# Mutating a minibinder against a Bifidobacteriaceae tail assembly chaperone

Target, a tail assembly chaperone from Bifidobacteriaceae (possibly one domain of it): MATQQNMAPSIAEFDDWDETKETEALAEVAKQIKVRHIIKDNEYWALAPGGTVYKLPLYLSIADFEALSGAPTDTDSLDQVKRILTVFAGDEQAKQLEREPMQVAFNLIQDYGETLAKSQGVELGKSPTSAESSTPMTE

Starting binder, 89 residues: SLEEEYRELKEELRELQEEFKKIREEFRKEFKKRLREEEEGGAEEGDESEDLQELKNSFLIVLVDYFKGVRRLEMAIAEAEAEMEAEEQ

Co-folded model of the target and the binder:
């Protein structure tokens, strides 16, 4: 199909809008920008809501480390995410990321970062000087 | 003031970028040192030590955290700009 244009909302739809409908609509928008992942073959595979799968490593190769450690650091955050994808998956995946809602790109890198931390056994909030096994108490 | 907050946010972003550049150089130097030590020890290419792998993954985590920090500051700067524009109207 070339295009299907939705009709603009009627005045009645604006009049019927309330806080409950807004909350439900925003929750649905949040689902439309959610990134899911699986771990397969020692790789992080992210699924964007539009169906595109992005592959990111859990272990850097020497070549990827050298490429990323030599990259410019004074560009904006979206350019930096695109550079990571260019290094890991090539220009086509980086260009596809430009077609995603911007929040999807940042949700991807946030989810990836959390997964990386888990893969290295990093626990936020754990005392670095504690040698004993401390269980977090309630509260 | 909003103008003072805006300037402070821009300076914080610049400081974050400079701090990351220093950390990146430290990772690069340590990586080259450890790589040479493993090659001199007769390590084969597929048998990279756990220490070298951990160093690279630590850099990746720091890099990702840096991107998140840049994004946070970009959002705060954009909000301060919008508030200053609204006050001018």
């Amino acid at each position: 199909m070339a295009t299907q244009q939705n009709m603009a909302p009627s005045i009645a739809e604006f009049d019927d809008w309330d806080e409950t409908k807004e909350t439900e609509a925003l929750a649905e928008v949040a689902k439309q920008i959610k990134v899911r992942h699986i771990i397969k073959d020692n790789e992080y595979w992210a699924l964007a809501p539009g169906g595109t799968v992005y592959k990111l490593p859990l272990y850097l190769s020497i070549a990827d480390f050298e490429a990323l450690s030599g990259a410019p650091t004074d560009t904006d955050s979206l350019d930096q995410v695109k550079r990571i994808l260019t290094v890991f998956a090539g220009d086509e995946q980086a260009k596809q990321l430009e077609r995603e809602p911007m929040q999807v790109a940042f949700n991807l890198i946030q989810d990836y970062g959390e997964t990386l931390a888990k893969s290295q056994g990093v626990e936020l909030g754990k005392s670095p000087t504690s040698a004993e096994s401390s269980t977090p108490m309630t509260e | 003031s909003l103008e003072e907050e805006y300037r402070e946010l821009k300076e914080e972003l610049r400081e974050l970028q400079e701090e990351f550049k220093k950390i990146r150089e430290e990772f690069r130097k340590e990586f080259k040192k450890r790589l040479r030590e493993e090659e001199e020890g007769g390590a084969e290419e597929g048998d990279e030590s756990e220490d070298l792998q951990e160093l690279k993954n630590s850099f990746l985590i720091v890099l990702v955290d840096y991107f998140k920090g840049v994004r946070r500051l970009e959002m705060a700067i954009a909000e301060a700009e919008a508030e200053m524009e609204a006050e001018e109207q």

The site is a largely helical surface of the target. The binder's first helix lies along target residues Ile62 to Thr73. Its second helix crosses a hydrophobic patch that includes target Leu60, Leu68, Ile84, Ile109, Tyr112 and Leu116, and reaches the polar Asp76 and Ser77.

All structures and changes in binding described here come from computation, and none has been measured. Each step mutates the incumbent, the best design so far, and is compared with it.

## 1. Arg28Lys/Asn57Lys

What follows from placing a lysine in each binder helix?

The pair is predicted to be damaging. Lys28 still meets target Ser69, but Lys57 touches only Val122, whereas asparagine lay against Tyr59 and Gln120 and hydrogen-bonded to the target's Leu60 backbone. The binder also shifts. Losing that short polar anchor may matter, though neither mutation is tested alone.

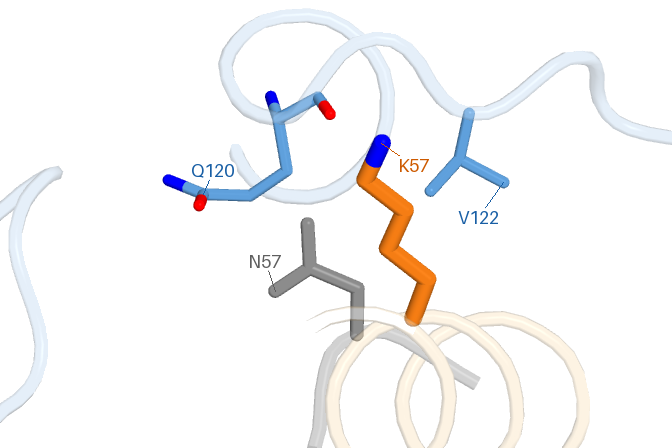
Asn57Lys near target Gln120 and Val122, with the old binder laid onto the new pose, the old side chain gray, the new one orange and target residues blue. Throughout, dashed lines are the polar contacts of just the one model drawn; the text goes by what most predictions agree on, which may be fewer bonds.

## 2. Arg24Tyr

How does an aromatic ring fare at this first-helix position?

It is predicted to be severely damaging, and no reliable pose emerges. Arg24 hydrogen-bonds to the backbone of target Ser69 and Ala71 and rests against Thr73. A rigid tyrosine probably cannot reproduce the reach and hydrogen bonding of arginine.

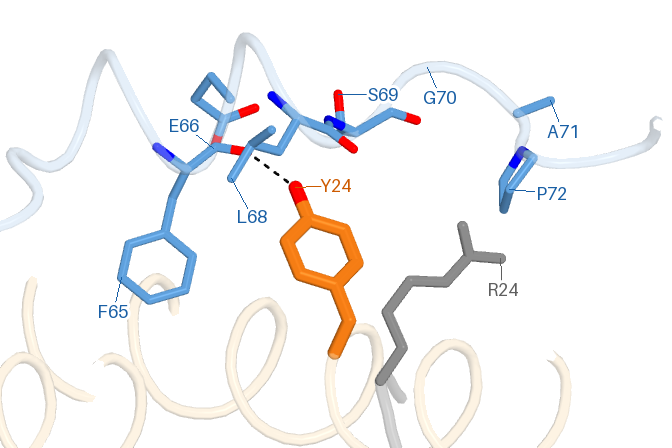
Arg24Tyr beside target Phe65, Glu66 and Leu68 to Pro72.

## 3. Gln17Arg

What does a longer, charged side chain do earlier in the first helix?

This mutation is predicted to be advantageous. Gln17 only grazes target Thr73 and Asp74, while arginine hydrogen-bonds to the backbone of Thr73 and Thr75 and lies against Asp74. Its length and positive charge plausibly suit this acidic loop. Arg17 is carried forward.

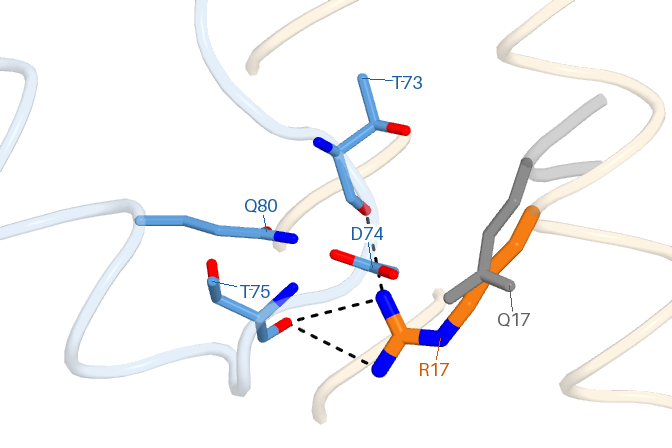
Gln17Arg with target Thr73, Asp74, Thr75 and Gln80.

## 4. Asp65Phe/Glu74Gln

What happens when the second helix gives up two acidic residues?

Severe damage is predicted. The binder's Phe65 finds target Leu124, where aspartate had no steady partner. Gln74 keeps a hydrogen bond to target Ser77 but loses glutamate's bond to that residue's backbone. Removing a negative charge near target Asp76 might seem helpful, yet any such relief is outweighed, and the blame cannot be divided.

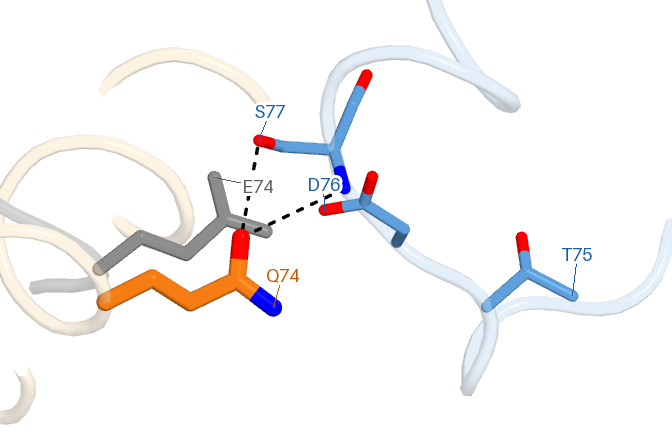
Glu74Gln with target Thr75, Asp76 and Ser77.

## 5. Arg24His/Phe31Gln

How does the first helix respond to these two polar replacements?

They are predicted to be damaging. His24 hydrogen-bonds to target Ser69 and the Gly70 backbone, in place of arginine's contacts with Ala71 and Thr73. Gln31 keeps none of phenylalanine's steady contacts with target Ile62, Phe65 and Glu66. The pose shifts, and binder Phe20 leaves Thr73. Either mutation could be responsible.

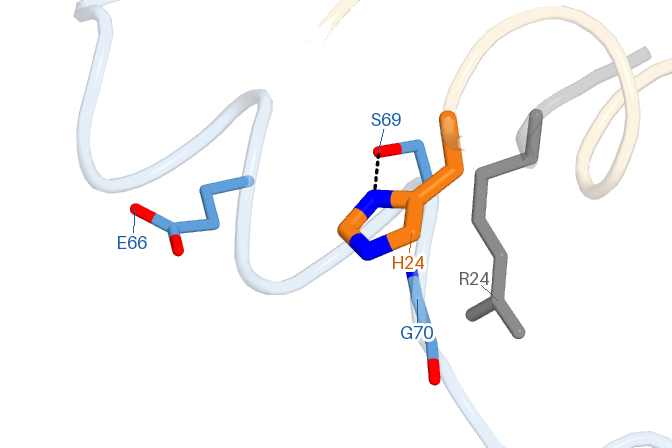
Arg24His near target Glu66, Ser69 and Gly70, with the old binder laid onto the new pose.

## 6. Arg28His/Phe67His

What is the effect of a histidine in each helix?

The prediction is that they are severely damaging. His28 touches target Phe65 and Ser69 but lacks arginine's bond to the Ser69 backbone. His67 gains a hydrogen bond to target Gln80 while losing Val81 and Ile109, and the binder moves. A polar ring may suit this mostly hydrophobic spot poorly, although position 28 could contribute too.

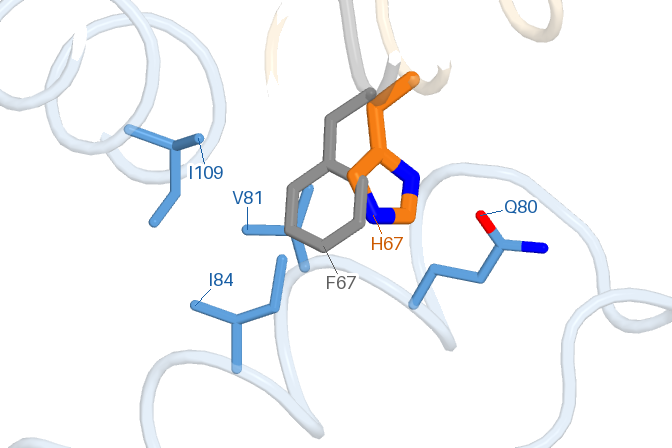
Phe67His among target Gln80, Val81, Ile84 and Ile109.

## 7. Phe31Ala

What comes of trimming this first-helix ring to a methyl group?

On its own, this is predicted to be severely damaging. Phe31 spans target Ile62, Phe65 and Glu66, while alanine reaches only Phe65. Binder Phe27 and Lys56 pick up contacts nearby without making good the loss. The patch appears to need a large hydrophobic cover, which glutamine also fails to supply in step 5.

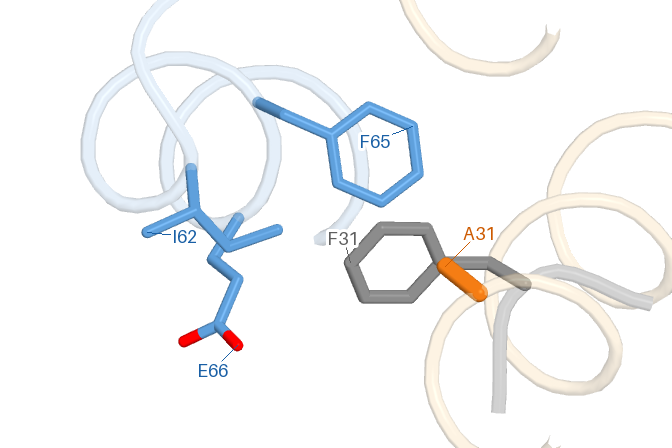
Phe31Ala facing target Ile62, Phe65 and Glu66.

## 8. Lys56Leu

How does leucine compare with lysine at this second-helix position?

Leucine is predicted to be severely damaging, leaving no trustworthy pose. Lys56 lays its chain against target Leu60 and Phe65 and hydrogen-bonds to the Leu60 backbone. Leucine is shorter, branched and unable to make that bond, so either shape or chemistry could be the cause.

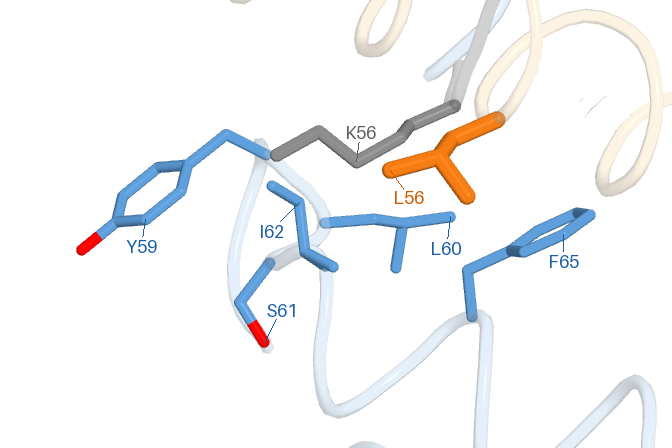
Lys56Leu beside target Tyr59 to Ile62 and Phe65.

## 9. Arg24Gly/Phe31Val

What if two first-helix residues shrink together?

The combination is predicted to be severely damaging, and the binder cannot be placed with confidence. Glycine removes the side chain that reaches target Ser69, Ala71 and Thr73, and it tends to loosen helices. Valine offers much less surface than phenylalanine to target Ile62 and Phe65. Both echo earlier losses, but their shares are unknown.

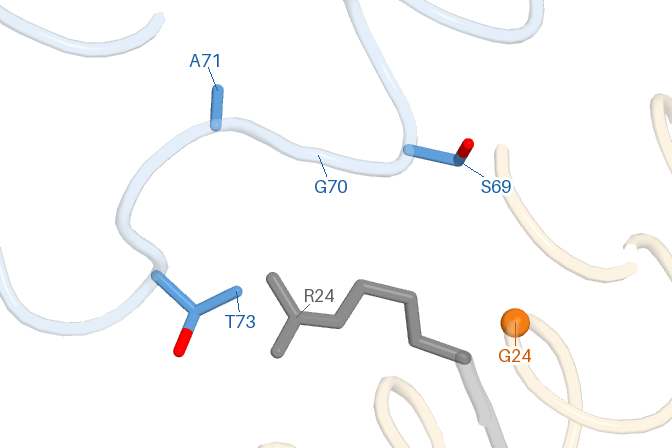
Arg24Gly near target Ser69, Gly70, Ala71 and Thr73, with the variant laid onto the earlier design's pose.

## 10. Val64Ile

What does one extra carbon do in the middle of the second helix?

It is predicted to be tolerated, with essentially no change. Both residues touch target Ile109 and Tyr112, and isoleucine trades Leu116 for Gly113. The site seems to accept either branched hydrophobic side chain. The incumbent keeps valine.

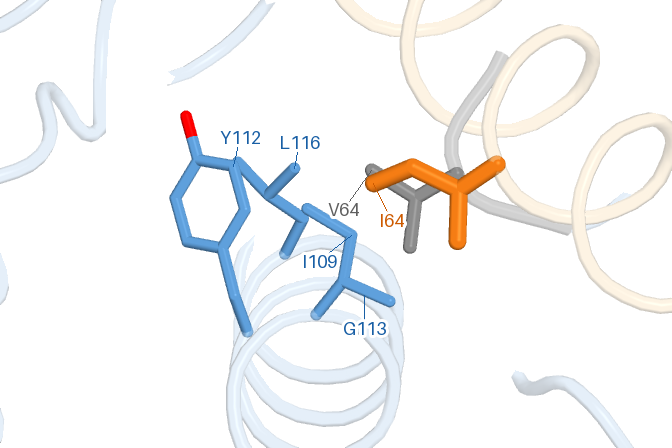
Val64Ile against target Ile109, Tyr112, Gly113 and Leu116.

## 11. Ile23Tyr/Leu55Phe

How does the binder take a new aromatic residue in each helix?

The predicted effect is severely damaging. Ile23 touches target Pro136, but neither new ring has a steady partner, and neither did Leu55. Binder Ile61 loses target Gln120, and Val64 loses Tyr112 and Leu116. Contacts at the mutated positions do little to explain so large an effect.

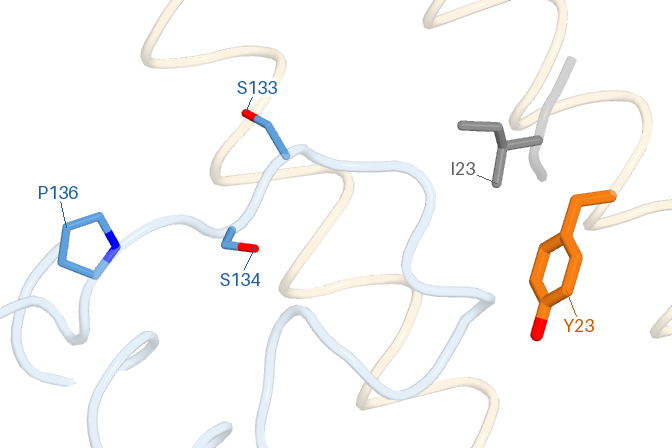
Ile23Tyr near target Ser133, Ser134 and Pro136.

## 12. Arg34Thr/Val64Ala

What results from a smaller side chain in each helix?

This pair is predicted to be severely damaging and yields no dependable pose. Arg34 has no lasting target contact, whereas Val64 sits against target Ile109, Tyr112 and Leu116. A gap left by alanine is the likelier cause, though threonine could also weaken the first helix.

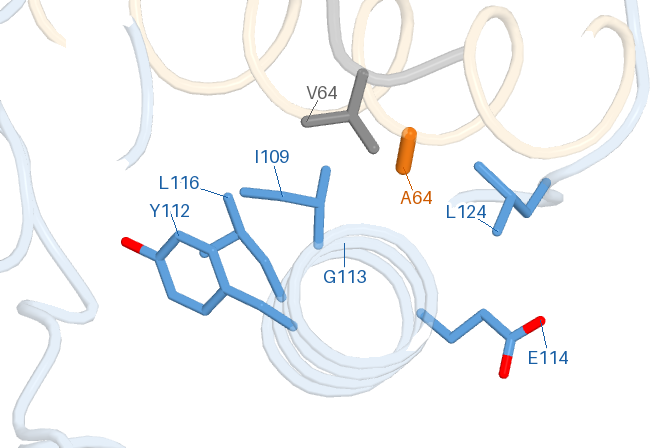
Val64Ala with target Ile109, Tyr112, Gly113, Glu114, Leu116 and Leu124.

## 13. Leu35Ile/Glu74Asp

What do two chemically conservative mutations add up to?

Together they are predicted to be severely damaging, with the pose left uncertain. Leu35 merely brushes target Ile62. Glu74 hydrogen-bonds to the side chain and backbone of target Ser77, and the shorter aspartate may fall short while still carrying a charge near Asp76. That would fit step 4, but neither step isolates position 74.

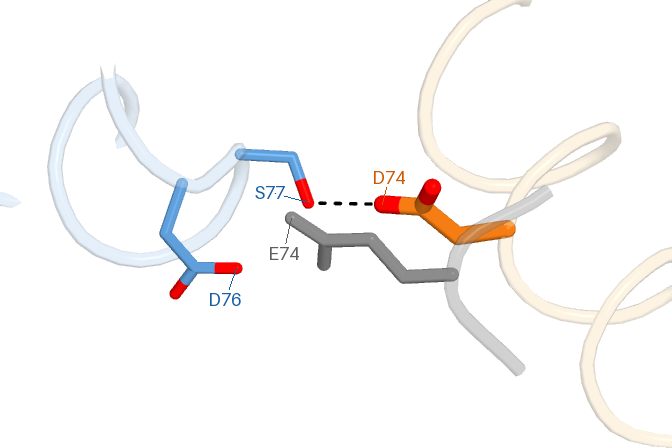
Glu74Asp beside target Asp76 and Ser77.

## 14. Arg17Lys/Arg34Pro

What happens when lysine and proline replace two first-helix arginines?

The variant is predicted to be severely damaging, and no convincing pose appears. Lysine keeps the charge but lacks the guanidinium group that bonds to the backbone of target Thr73 and Thr75. Proline can break a helix even where it touches no target residue, so this result says little about lysine itself.

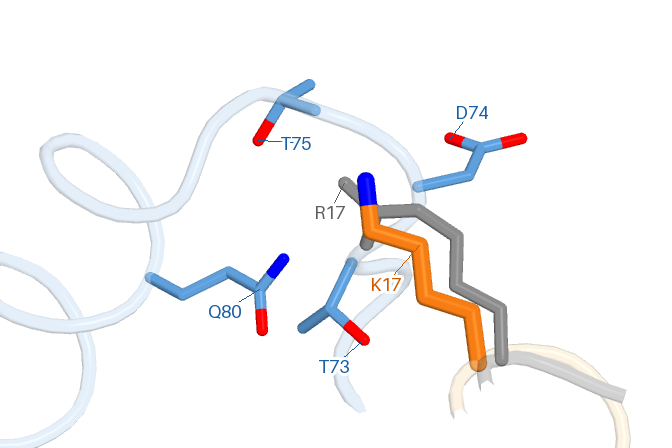
Arg17Lys with target Thr73, Asp74, Thr75 and Gln80.

## 15. Val64Ile/Lys68Leu

How does isoleucine at 64 fare with a leucine one turn away?

The pair is predicted to be advantageous. Ile64 again meets target Ile109, Tyr112 and Gly113. The binder's Leu68 rests against target Gln110, where lysine touched both Ile109 and Gln110. The pose shifts, and binder Asn57 exchanges its bond to target Gln120 for bonds to the Leu58 and Leu60 backbone.

Since Val64Ile alone is neutral, the gain points to Lys68Leu, by itself or in partnership. Leucine may sit more comfortably than a charge beside the hydrophobic patch. Both mutations are carried forward.

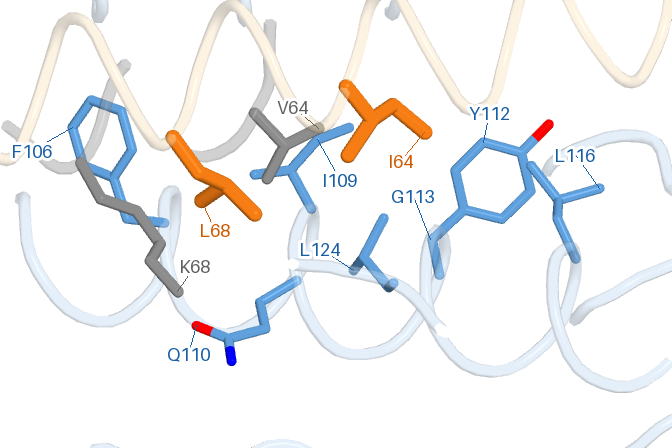
Val64Ile/Lys68Leu with target Phe106, Ile109, Gln110, Tyr112, Gly113, Leu116 and Leu124.

## 16. Asp65Ser/Ala76Pro

What do a serine and a proline do in the second helix?

They are predicted to be tolerated, without gain. In the incumbent, Asp65 touches target Leu124 and hydrogen-bonds to the Gly125 backbone, while serine only skims both. Binder position 76 has no steady contact before or after. The Gly125 bond looks dispensable, and the incumbent stands.

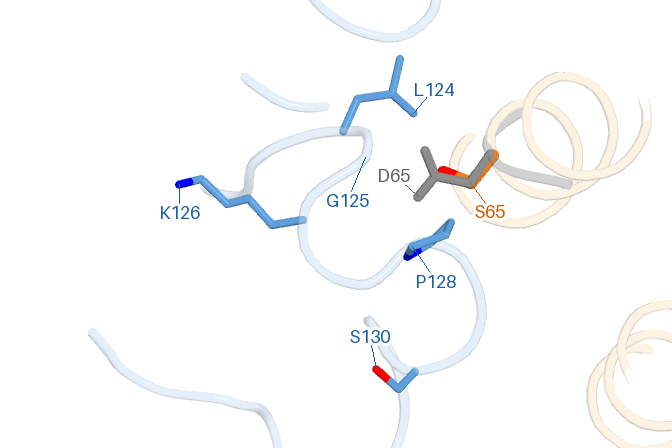
Asp65Ser near target Leu124, Gly125, Lys126, Pro128 and Ser130.

## 17. Lys56Met/Phe67Ile

What is the effect of methionine and isoleucine at these second-helix positions?

An advantageous change is predicted. Met56 gives up lysine's bond to the target's Leu60 backbone but keeps contact with Leu60, Ile62 and Phe65 and adds Ser61. Binder Gln53 now bonds to that backbone instead. Ile67 keeps target Gln80 and trades Val81 and Ile84 for Ser77.

Methionine is long and unbranched like lysine, which may explain the contrast with leucine in step 8, though the surrounding design also differs. Neither mutation can claim the credit alone, and both are carried forward.

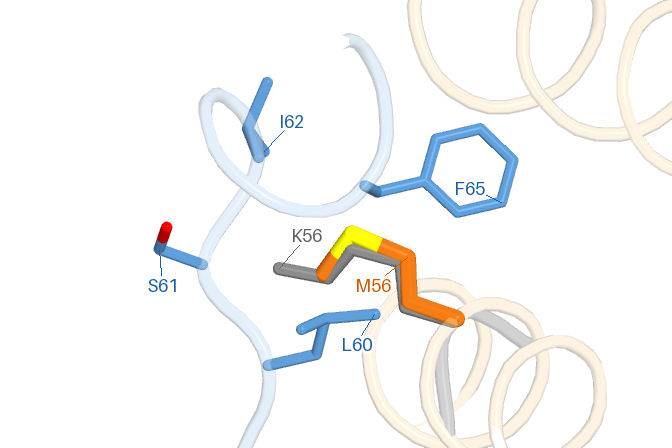
Lys56Met against target Leu60, Ser61, Ile62 and Phe65.

## 18. Ile23Glu

How does a negative charge fare at this first-helix position?

Glutamate is predicted to be tolerated, leaving binding about the same. Ile23 has no steady partner in this incumbent, and Glu23 only flanks target Ser127, Pro128 and Thr129. The position seems peripheral, and isoleucine stays.

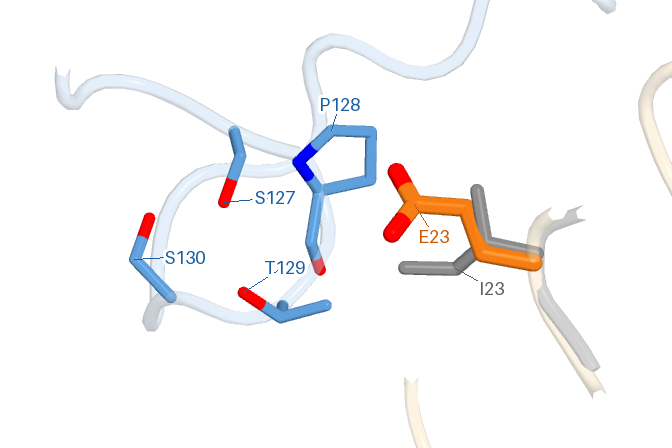
Ile23Glu near target Ser127 to Ser130.

## 19. Arg17His/Glu54Gln

What follows from replacing one charged residue in each helix?

The predicted result is neutral, so the incumbent remains. His17 loses the bonds to the backbone of target Thr73 and Thr75 and only grazes Asp74 and Thr75. Position 54 hardly reaches target Gln120 in either form. The contacts do not explain why the loss costs so little; perhaps the revised second helix makes Arg17 less necessary.

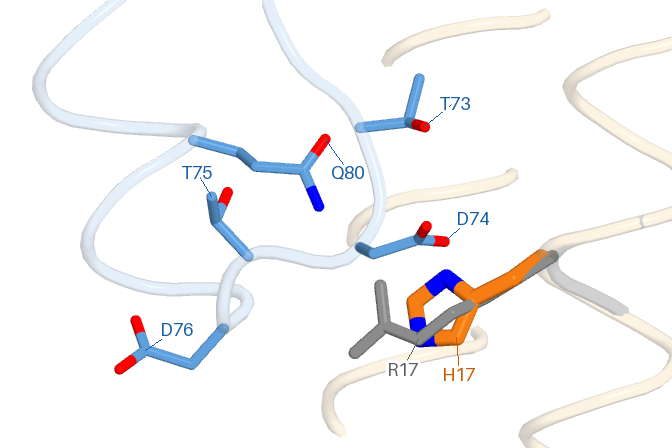
Arg17His with target Thr73 to Asp76 and Gln80.

## The resulting design and what the target wants

The best design comes from step 17 and carries Gln17Arg/Lys56Met/Val64Ile/Phe67Ile/Lys68Leu. It is predicted to bind far better than the start, with a confidently modelled interface.

Final binder: SLEEEYRELKEELRELREEFKKIREEFRKEFKKRLREEEEGGAEEGDESEDLQELMNSFLIVLIDYILGVRRLEMAIAEAEAEMEAEEQ

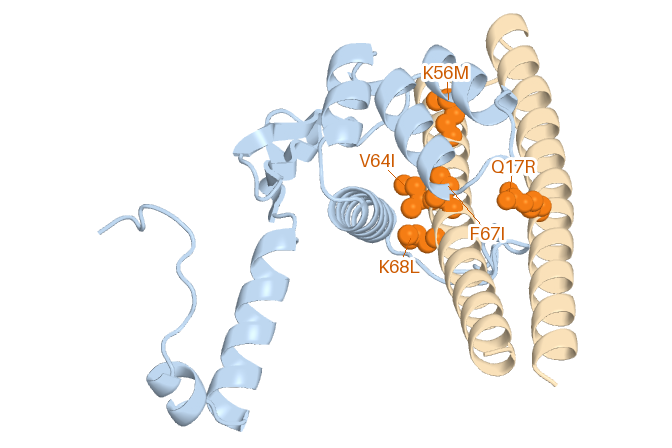
The whole final complex, with the target pale blue, the binder pale orange and side chains that differ from the start as orange spheres.

The predictions favor a hydrophobic center on the binder. Position 31 wants a large ring over target Ile62 and Phe65, and position 64 wants valine or isoleucine against Ile109 and Tyr112. Leucine at 68 is favored alongside Ile64, as is unbranched methionine at 56 paired with isoleucine at 67. Binder Phe59, Leu60, Ile61 and Leu63 complete this surface, though none is mutated here.

Around that center, the predictions favor polar side chains that reach the target's backbone. Arg24 and Arg28 serve target Ser69 and Ala71, Asn57 serves Leu58 and Leu60, and Glu74 serves Ser77. Of these, only position 24 is tested alone. Arginine at 17 helps against the Thr73 to Thr75 loop but appears replaceable later, and binder positions 23 and 65 allow some polar alternatives.

The predictions argue most directly against tyrosine at 24, alanine at 31 and leucine at 56. Paired mutations also counsel caution over alanine at 64, histidine at 67, glutamine or aspartate at 74, proline at 34, and added aromatic bulk with no target surface to meet.